Biochemist: Which surface of the target does this binder cover? The target is a glutathione-specific gamma-glutamylcyclotransferase from Alphaproteobacteria, possibly one domain of it, and the binder is a 68-residue minibinder.
Target sequence: MMSLHPCASGHFWVFGYGSLIWNPGFEPVEVRPGRLNGYHRRFCIYSTQYRGTDERPGLVLGLDRGGSCKGLALRIPIEQLEPVKAALWEREMLNNEYHPRILPVRTAEGPVPCLAFVVDRRHRFYSGRLAVAETAAIIAAAHGDRGPCIEYLDNTVRHLDELGLRDPSLTRLRDQVQRLLPPCPPPL
Starting binder: MKTKEEKYKEERDRLIDSVEKKLSPEARKAFREVLKEMLAGWDPGPPDFSDHFEEFYEDFLAEWRRKQ

This is the structural model for those sequences.
């Protein structure tokens, strides 16, 4: 069994698979590309404020069981544990849609135990198994306080691609969402 | 008529077979062990198995080659 005590080495690690990749809200002292086996990144959590409304919810990312997920292991000094943990709980646990877990993330320098926020499949905001077309329709139609849901998807795909962490299922989803949008007017 | 789950399992098994036949017996045995971890707890439902599987396989090969 890998060590699952993130504080054992005077540091702890957080696994970023979504917004933590490009907007962590803290300063990691080290960043390693990594792979988490047994979970995959998916648009499977309803958003009713930032990327949708109560009447027309959007979808945001969750880490769901099965498959594997490429992301970033973010190392933080133990002295930063409490403020970083407080910030993470505020941003990730607001509606209790996620379970915090310590999970092994495989890196080129070996596995590291990371704090990861996985979906709670029993939560009312968990979408269940949606077809890709159904997911795309929800994303294409939703808009919230932080803008259109498609903007969140596009931004996520772009940052993953730039970091060499391409997620082909998200790229496919973005392409399907774009097919549902009206044609872009030609440039002048 | 095949169910959604049956179609998923057939595609999954076909992809796994297609890469395993290219592995040496030692590599295949090692691959099977990490594959069990990938599949553990996976609900038959995500239609994107092939996308995740390709990345998983390439990472396995890179690690295996480093250990040789």
């Amino acid at each position: 069994m890998m060590s699952l005590h993130p504080c054992a080495s005077g540091h702890f690690w957080v696994f970023g698979y979504g917004s933590l990749i490009w907007n962590p809200g803290f300063e990691p002292v080290e960043v390693r590309p990594g792979r988490l086996n047994g979970y995959h990144r998916r648009f499977c959590i309803y958003s009713t404020q930032y990327r949708g409304t109560d009447e027309r919810p959007g979808l945001v990312l969750g880490l769901d069981r099965g498959g594997s997920c490429k992301g970033l292991a973010l190392r933080i000094p133990i002295e930063q544990l409490e403020p970083v943990k407080a910030a993470l709980w505020e941003r990730e646990m607001l509606n209790n849609e996620y379970h915090p877990r310590i999970l092994p993330v495989r890196t080129a320098e070996g596995p590291v135990p990371c704090l990861a926020f996985v979906v709670d499949r029993r939560h009312r905001f968990y979408s269940g198994r949606l077809a890709v077309a159904e997911t795309a329709a929800i994303i294409a139609a939703a808009h919230g306080d932080r803008g259109p849901c498609i903007e969140y998807l596009d931004n996520t795909v772009r940052h993953l691609d730039e970091l060499g962490l391409r997620d082909p299922s998200l790229t496919r989803l973005r392409d399907q969402v774009q097919r549902l949008l009206p044609p872009c007017p030609p440039p002048l | 008529m095949k169910t959604k789950e049956e179609k998923y399992k057939e595609e999954r098994d076909r992809l796994i077979d297609s890469v395993e036949k290219k592995l040496s017996p030692e590599a295949r045995k090692a691959f099977r062990e990490v594959l069990k971890e990938m599949l553990a707890g996976w609900d038959p439902g995500p239609p994107d198995f092939s996308d995740h599987f390709e990345e998983f396989y390439e990472d396995f090969l890179a690690e295996w080659r480093r250990k040789q």

Structural biologist: A face rich in positive charge. Target strands present Arg35, Asn37, His40, the run Arg65-Gly66-Gly67-Ser68, Lys70 and Arg106. Loops add Gly38, Arg121 and Arg129, and helices add Val132, Pro168, Ser169 and Arg172. All of this is computed: poses and rankings come from a model's scoring of the interface, and nothing has been measured. The model can't place the starting binder with confidence, so its contacts are unknown.

Biochemist: The first round makes three substitutions: tryptophan 42 to phenylalanine and aspartate 48 to methionine in the loop before helix 3, and aspartate 59 to tyrosine on helix 3. How do they alter the way the binder recognises the target?

Structural biologist: Predicted recognition worsens, so the starting binder stays the parent. The new residues have no trustworthy placement either, so contacts can't explain it. Losing two acids may hurt against so basic a surface, but that is inference.

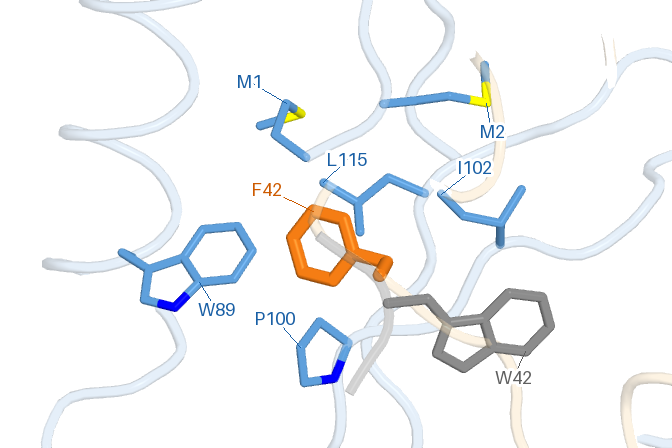
Tryptophan 42 to phenylalanine, with the old side chain gray, the new one orange and target residues including Trp89, Pro100 and Ile102 blue; the old binder is laid onto the new pose. These views use one predicted model apiece and draw its polar contacts as dashes; the text counts only contacts that most of the models share.

Biochemist: Next, a single substitution on helix 2, where the old contacts are again unknown. Statement: glutamate 37 to tyrosine would impair recognition of the target. True?

Structural biologist: Not true; predicted recognition stays steady. The pose is still uncertain, so I can't say what tyrosine does there. The parent doesn't change.

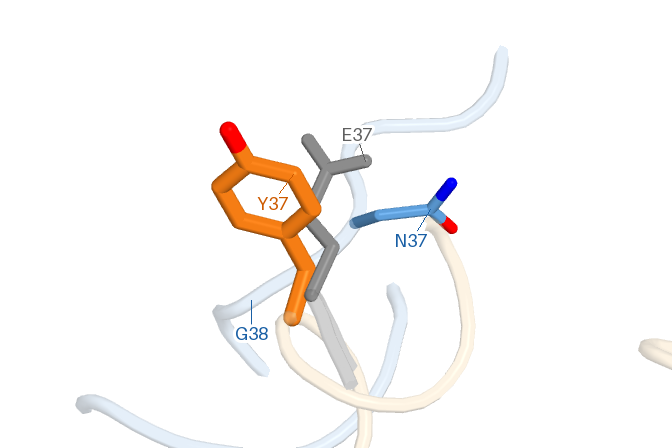
Glutamate 37 to tyrosine, shown with target residues Asn37 and Gly38.

Biochemist: This round combines glutamate 37 to aspartate and methionine 38 to valine on helix 2 with glutamate 55 to alanine on helix 3. The parent's contacts remain unresolved. What's the verdict?

Structural biologist: Neutral: predicted binding is about the same, and the parent stays. This variant does show contacts. Asp37 pairs backbone to backbone with target Gly38. Val38 does the same with Gly67 and also packs against Asn37 and Gly67. Ala55 only grazes Arg35, probably because so small a side chain has little to offer.

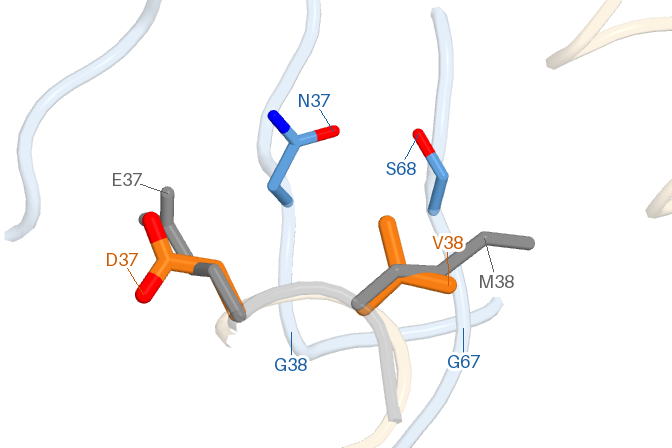
Methionine 38 to valine and glutamate 37 to aspartate, shown with target residues Asn37, Gly38, Gly67 and Ser68.

Biochemist: Now glutamate 5 to aspartate on helix 1, methionine 38 to lysine on helix 2 and phenylalanine 56 to lysine on helix 3, all from the same unplaced parent. Is this variant a stronger binder?

Structural biologist: No, it's predicted to be weaker, and the parent stays. No reliable contacts appear. Two extra lysines facing a basic surface would be expected to repel it, though the round can't separate the three changes.

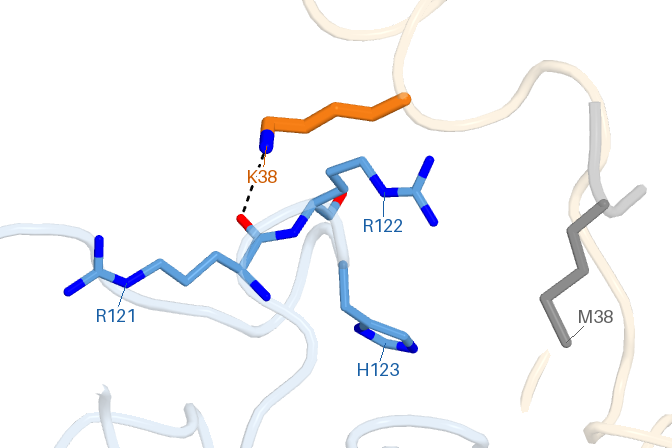
Methionine 38 to lysine, shown with target residues Arg121, Arg122 and His123; the old binder is laid onto the new pose.

Biochemist: The same parent now takes methionine 38 to phenylalanine on helix 2, proline 46 to alanine in the loop and glutamate 55 to aspartate on helix 3. How do these alter recognition?

Structural biologist: Predicted recognition improves greatly, and this variant becomes the parent. Phe38 packs against target Gly67 and Ser68 and pairs with Gly67 through the backbone. Asp55 forms a salt bridge with Lys70 and packs against Pro168. Ala46 makes no lasting contact. An aromatic ring and a well-placed acid plausibly suit this surface, but the substitutions came together, so none can claim the credit.

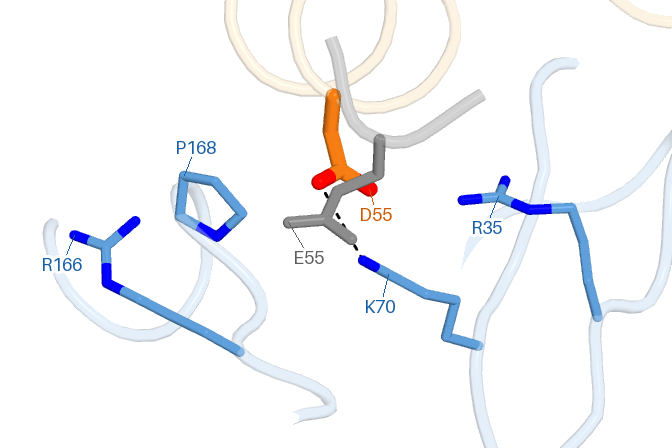
Glutamate 55 to aspartate, shown with target residues Arg35, Lys70, Arg166 and Pro168.

Biochemist: Four substitutions follow. Glutamate 37, which packs against target Asn37 and Gly38, becomes glutamine. Alanine 40, paired through its backbone with Gly66, becomes isoleucine. Aspartate 55 becomes tyrosine, and phenylalanine 56, lightly touching Arg35 and Ser68, becomes arginine. Statement: this set would impair recognition. True?

Structural biologist: True, predicted recognition is impaired, and the parent stays. Tyr55 gains hydrogen bonds to Asp167 and Ser169, and Arg56 gains a salt bridge with Asp167, though it also sits near like-charged Arg41. Ile40, however, loses the backbone pairing with Gly66, which may cost more than the new contacts return.

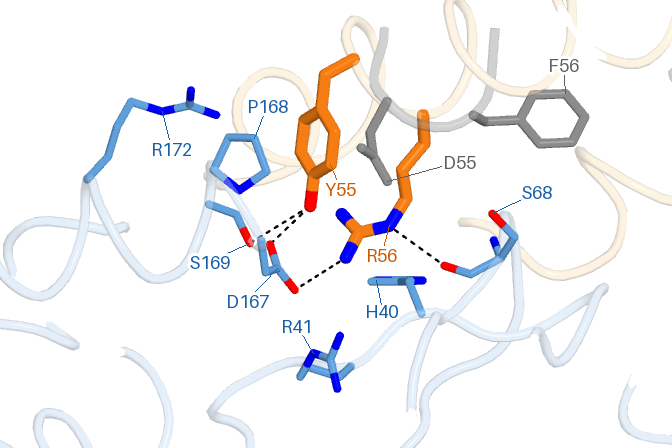
Aspartate 55 to tyrosine and phenylalanine 56 to arginine, shown with target residues including His40, Arg41, Asp167 and Ser169.

Biochemist: From that same parent, phenylalanine 38 goes to isoleucine, alanine 40 to serine and aspartate 55 to glutamate. The old residues contact Gly67 and Ser68, Gly66, and Lys70 and Pro168, respectively. What's the verdict?

Structural biologist: Unfavourable, with much weaker predicted binding; the parent stays. Glu55 keeps the Lys70 salt bridge, and Ile38 keeps its backbone pairing with Gly67. Ser40 loses the pairing with Gly66. Losing the aromatic ring at 38 may also matter, but this round can't separate the two.

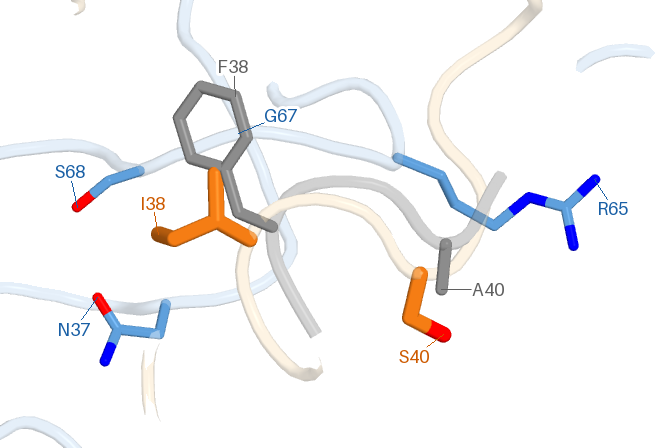
Phenylalanine 38 to isoleucine and alanine 40 to serine, shown with target residues Asn37, Arg65, Gly67 and Ser68.

Biochemist: One substitution on helix 3: phenylalanine 56 to leucine. The phenylalanine has only light contact with target Arg35 and Ser68. Is the variant a stronger binder?

Structural biologist: No, it's predicted to be far weaker, so phenylalanine stays in the parent. Leu56 touches the same two residues just as lightly, so direct contact doesn't explain the drop. Elsewhere, Asp59 stops packing on Lys70 and Glu63 loses its salt bridge with Arg106. Perhaps the bulkier ring helps to hold helix 3 in place.

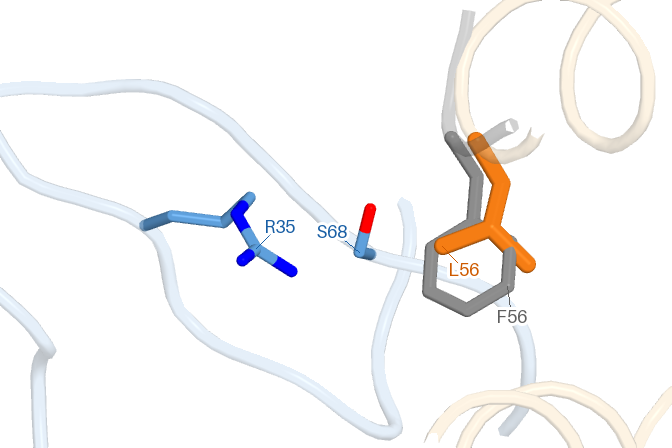
Phenylalanine 56 to leucine, shown with target residues Arg35 and Ser68.

Biochemist: Another single change, on helix 2: phenylalanine 38, which packs against Gly67 and Ser68, becomes leucine. How does that alter recognition?

Structural biologist: Predicted recognition worsens sharply, and the parent stays. Leu38 keeps the backbone pairing and its packing on Gly67 but loses Ser68, and Ala40 loses its pairing with Gly66. With nothing else substituted, the result points to the aromatic side chain itself.

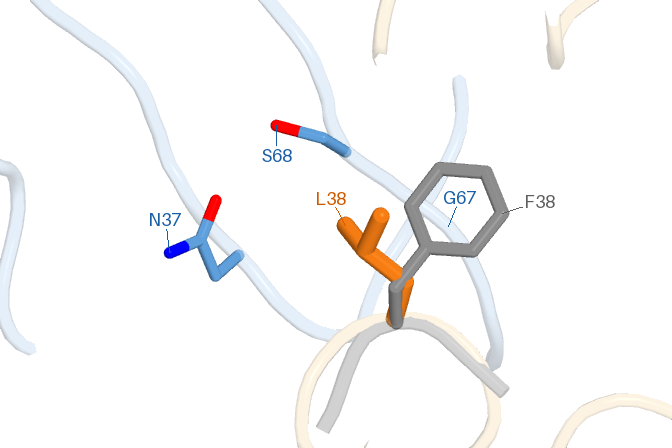
Phenylalanine 38 to leucine, shown with target residues Asn37, Gly67 and Ser68.

Biochemist: Next, lysine 4, barely reaching Arg129, becomes arginine. Aspartate 43, salt-bridged to Arg129, becomes tyrosine. Aspartate 59, salt-bridged to Arg35 and Lys70, becomes proline. Statement: this set would impair recognition. True?

Structural biologist: True, predicted recognition is badly impaired, and the parent stays. Tyr43 packs against Arg121, Tyr126 and Arg129, while Pro59 merely brushes Arg35. The likely cost is the loss of two acids that were paired with basic target residues, though their shares can't be told apart.

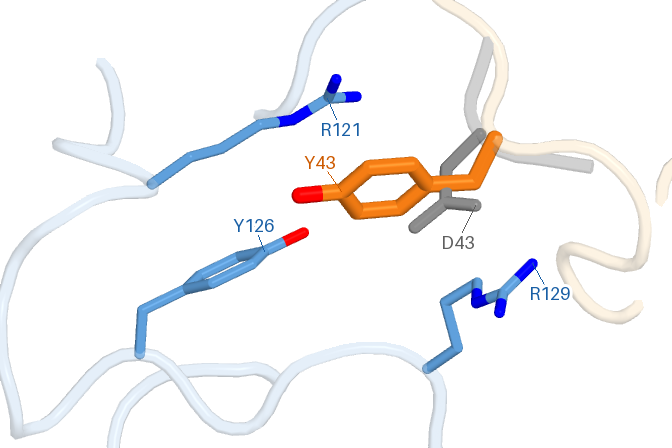
Aspartate 43 to tyrosine, shown with target residues Arg121, Tyr126 and Arg129.

Biochemist: This round has glutamate 37 to aspartate, phenylalanine 38 to glutamine, glycine 41 to methionine and phenylalanine 56 to threonine. Glycine 41 hydrogen-bonds to Arg121 through its backbone; the others contact Asn37 and Gly38, Gly67 and Ser68, and, faintly, Arg35 and Ser68. What's the verdict?

Structural biologist: Unfavourable, with far weaker predicted binding; the parent stays. The model loses confidence in the pose, so no new contacts can be read. Removing both aromatic rings is a plausible cause, in keeping with the single leucine swaps.

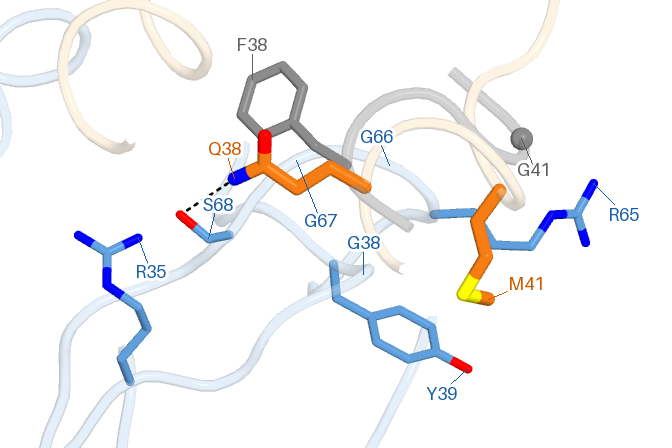
Phenylalanine 38 to glutamine and glycine 41 to methionine, shown with target residues including Arg35, Arg65, Gly67 and Ser68.

Biochemist: A lone substitution on helix 2: valine 34, which has no lasting contact with the target, becomes glutamine. Is the variant a stronger binder?

Structural biologist: Yes, it's predicted to be stronger, and it becomes the parent. Gln34 hydrogen-bonds to target Arg35 and Asn37 and packs against Arg106. A polar side chain probably suits these polar and charged neighbours better than valine does.

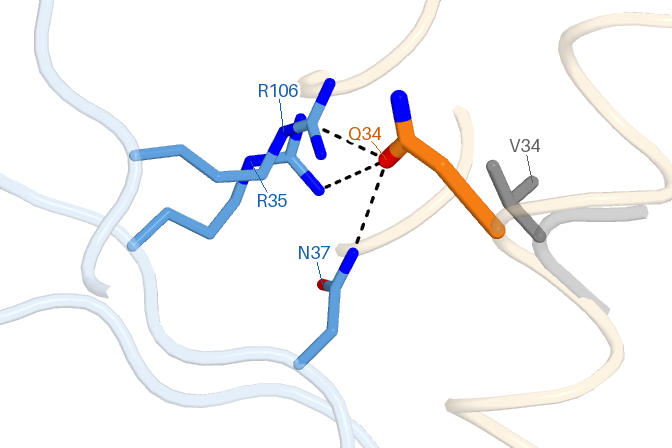
Valine 34 to glutamine, shown with target residues Arg35, Asn37 and Arg106.

Biochemist: In the new parent, tryptophan 42 packs against His40, Gly66 and Gly67. How does tryptophan 42 to glycine alter recognition?

Structural biologist: Predicted recognition worsens greatly, so the tryptophan stays. Gly42 only skims Arg65, Gly66 and Gly67, and nearby Asp43 loses its salt bridge with Arg129. Glycine has no side chain to replace the large aromatic surface, which is the likeliest reason.

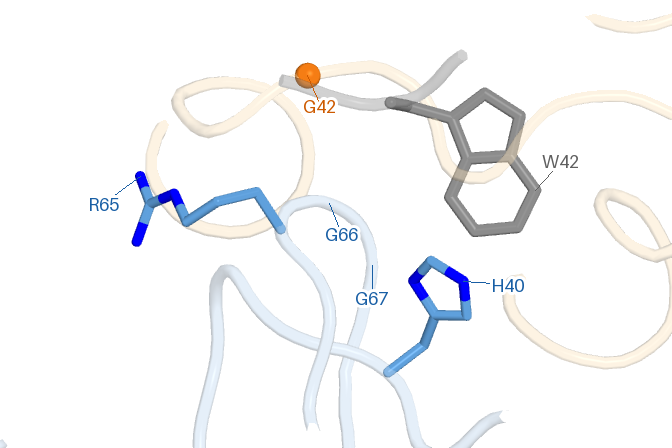
Tryptophan 42 to glycine, shown with target residues His40, Arg65, Gly66 and Gly67.

Biochemist: Four more: glutamate 37 to methionine, histidine 52 to arginine, aspartate 55 to arginine and glutamate 63 to leucine. The old residues contact Asn37; His40 and Ser169; Lys70 and Pro168; and, through salt bridges, Arg35 and Arg106. Statement: this set would impair recognition. True?

Structural biologist: True, predicted recognition is severely impaired, and the parent stays. Arg52 hydrogen-bonds to the backbone of Arg41, but Arg55 sits near like-charged Arg166 and Leu63 only grazes Arg35. Trading three acids for neutral or positive side chains is a poor match for a basic surface, though no single change can be blamed.

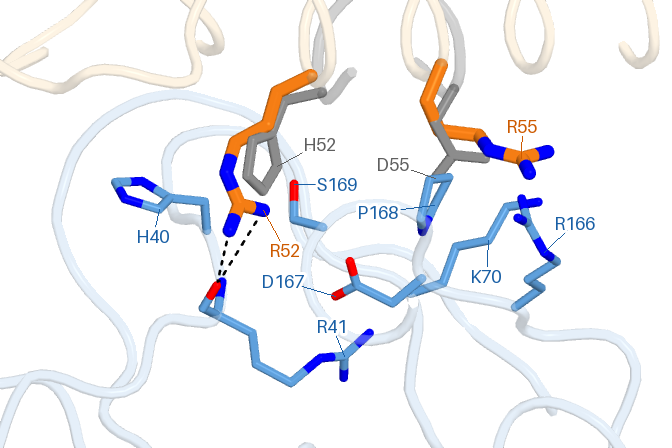
Histidine 52 to arginine and aspartate 55 to arginine, shown with target residues including His40, Arg41, Lys70 and Arg166.

Biochemist: Now glutamine 34, bonded to Arg35 and Asn37, becomes glutamate. Aspartate 51, salt-bridged to Arg172, becomes leucine. Histidine 52, packed on His40 and Ser169, becomes asparagine, and aspartate 55, salt-bridged to Lys70, becomes serine. What's the verdict?

Structural biologist: Favourable: predicted binding improves, and this is the new parent. Glu34 forms salt bridges with Arg35 and Arg106 and keeps its hydrogen bond to Asn37. Leu51 packs against Pro168, Asn52 hydrogen-bonds to the backbone of Ser68, and Ser55 scarcely meets Pro168. Asp48 takes up a salt bridge with Arg172. The added charge pairing at 34 is a plausible contributor, but the four changes aren't separated.

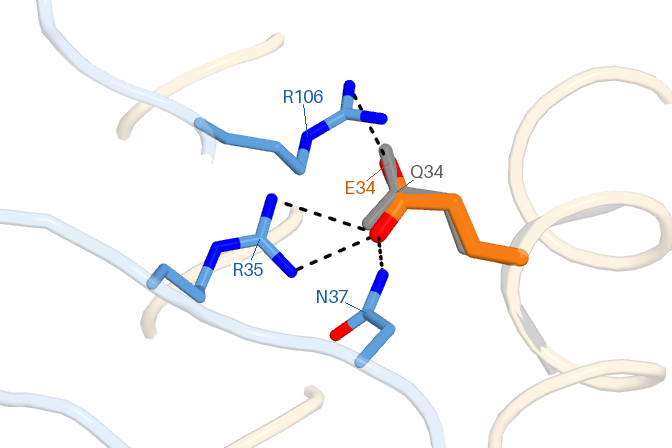
Glutamine 34 to glutamate, shown with target residues Arg35, Asn37 and Arg106.

Biochemist: This round takes phenylalanine 38 to methionine, tryptophan 42 to isoleucine and alanine 46 to proline. The two aromatics pack along Gly66, Gly67 and their neighbours, while alanine 46 has no steady contact. Is the variant a stronger binder?

Structural biologist: No, it's predicted to be a far weaker binder, and the parent stays. The whole pose shifts. Met38 loses the backbone pairing with Gly67, Ile42 packs only on Gly66, and Pro46 just grazes Arg129. Losing two aromatic side chains is the likely cause, though proline 46 can't be excluded.

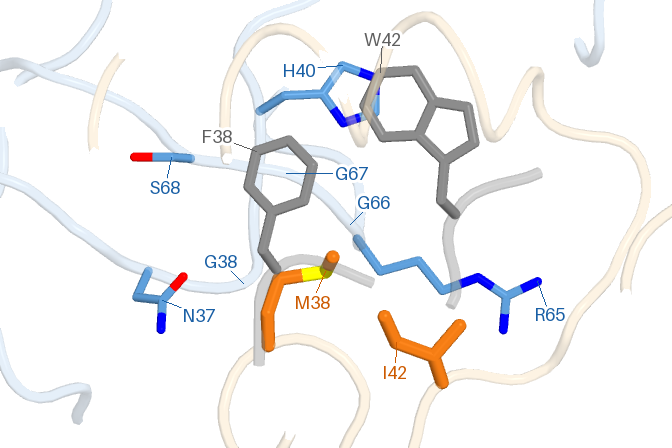
Phenylalanine 38 to methionine and tryptophan 42 to isoleucine, shown with target residues including His40, Gly66, Gly67 and Ser68.

Biochemist: A single change at the start of helix 3: leucine 51, packed against Pro168, becomes proline. How does it alter recognition?

Structural biologist: Predicted recognition worsens, so leucine stays. Pro51 makes only slight contact with Pro168 and Ser169, and the thinner nonpolar contact probably accounts for some of the loss.

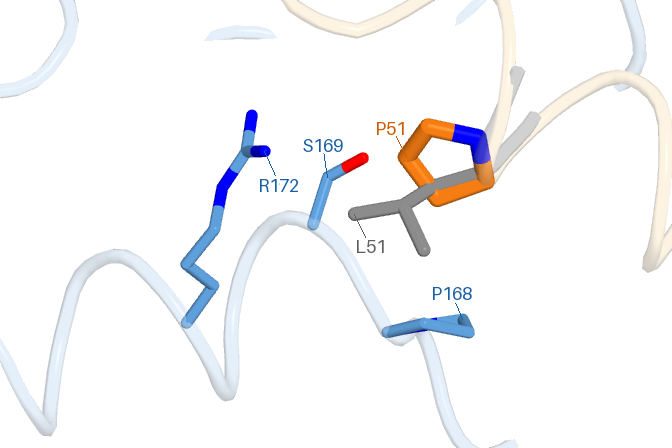
Leucine 51 to proline, shown with target residues Pro168, Ser169 and Arg172.

Biochemist: Here glutamate 5, salt-bridged to Arg129, becomes aspartate. Glutamate 34, salt-bridged to Arg35 and Arg106, becomes serine. Arginine 66, hydrogen-bonded to the backbone of Ala108, becomes phenylalanine. Statement: this set would impair recognition. True?

Structural biologist: True, predicted recognition is impaired, and the parent stays. Asp5 keeps its salt bridge. Ser34 retains only a backbone hydrogen bond to Asn37, and Phe66 has no steady contact. The lost polar and charged contacts at 34 and 66 are the likely cost, in unknown proportion.

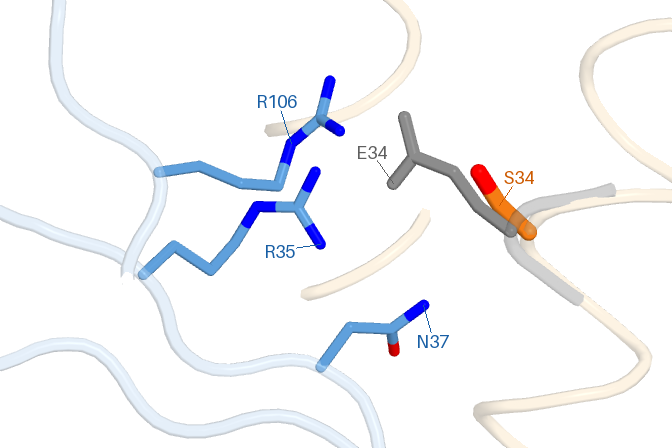
Glutamate 34 to serine, shown with target residues Arg35, Asn37 and Arg106.

Biochemist: Which design ends up best?

Structural biologist: The one carrying glutamate 34, leucine 51, asparagine 52 and serine 55, along with phenylalanine 38 and alanine 46 from earlier. It is predicted to be far better than the starting binder, with a confidently modelled interface.
Best design: MKTKEEKYKEERDRLIDSVEKKLSPEARKAFREELKEFLAGWDPGAPDFSLNFESFYEDFLAEWRRKQ

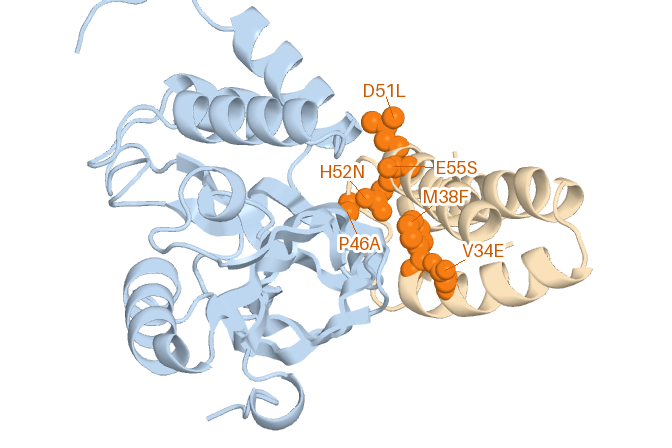
The whole complex, with the target pale blue, the binder pale orange and the side chains that differ from the start shown as orange spheres.

Biochemist: So what does this target want from a binder?

Structural biologist: The predictions favor aromatic side chains at three positions: phenylalanine at 38 and tryptophan at 42, along the target's Gly66-Gly67 stretch, and phenylalanine at 56. Single swaps to leucine at 38 or 56, or to glycine at 42, cost a great deal. They also favor a polar side chain at 34, where glutamine beats valine on its own; glutamate looks better still, but it arrived with other changes. Leucine suits 51 better than proline does.

Around these, acids at 5, 43, 48, 59 and 63 pair with the target's arginines and Lys70, and are best kept, although they were only ever changed in groups. Alanine 40 is worth keeping for its backbone pairing with Gly66, with the same caution. Position 55 is less clear, since aspartate and serine both appear in improved sets. What to avoid is extra positive charge facing this basic surface, and small or aliphatic replacements for the key aromatics. Whether any of these designs really binds is still unknown.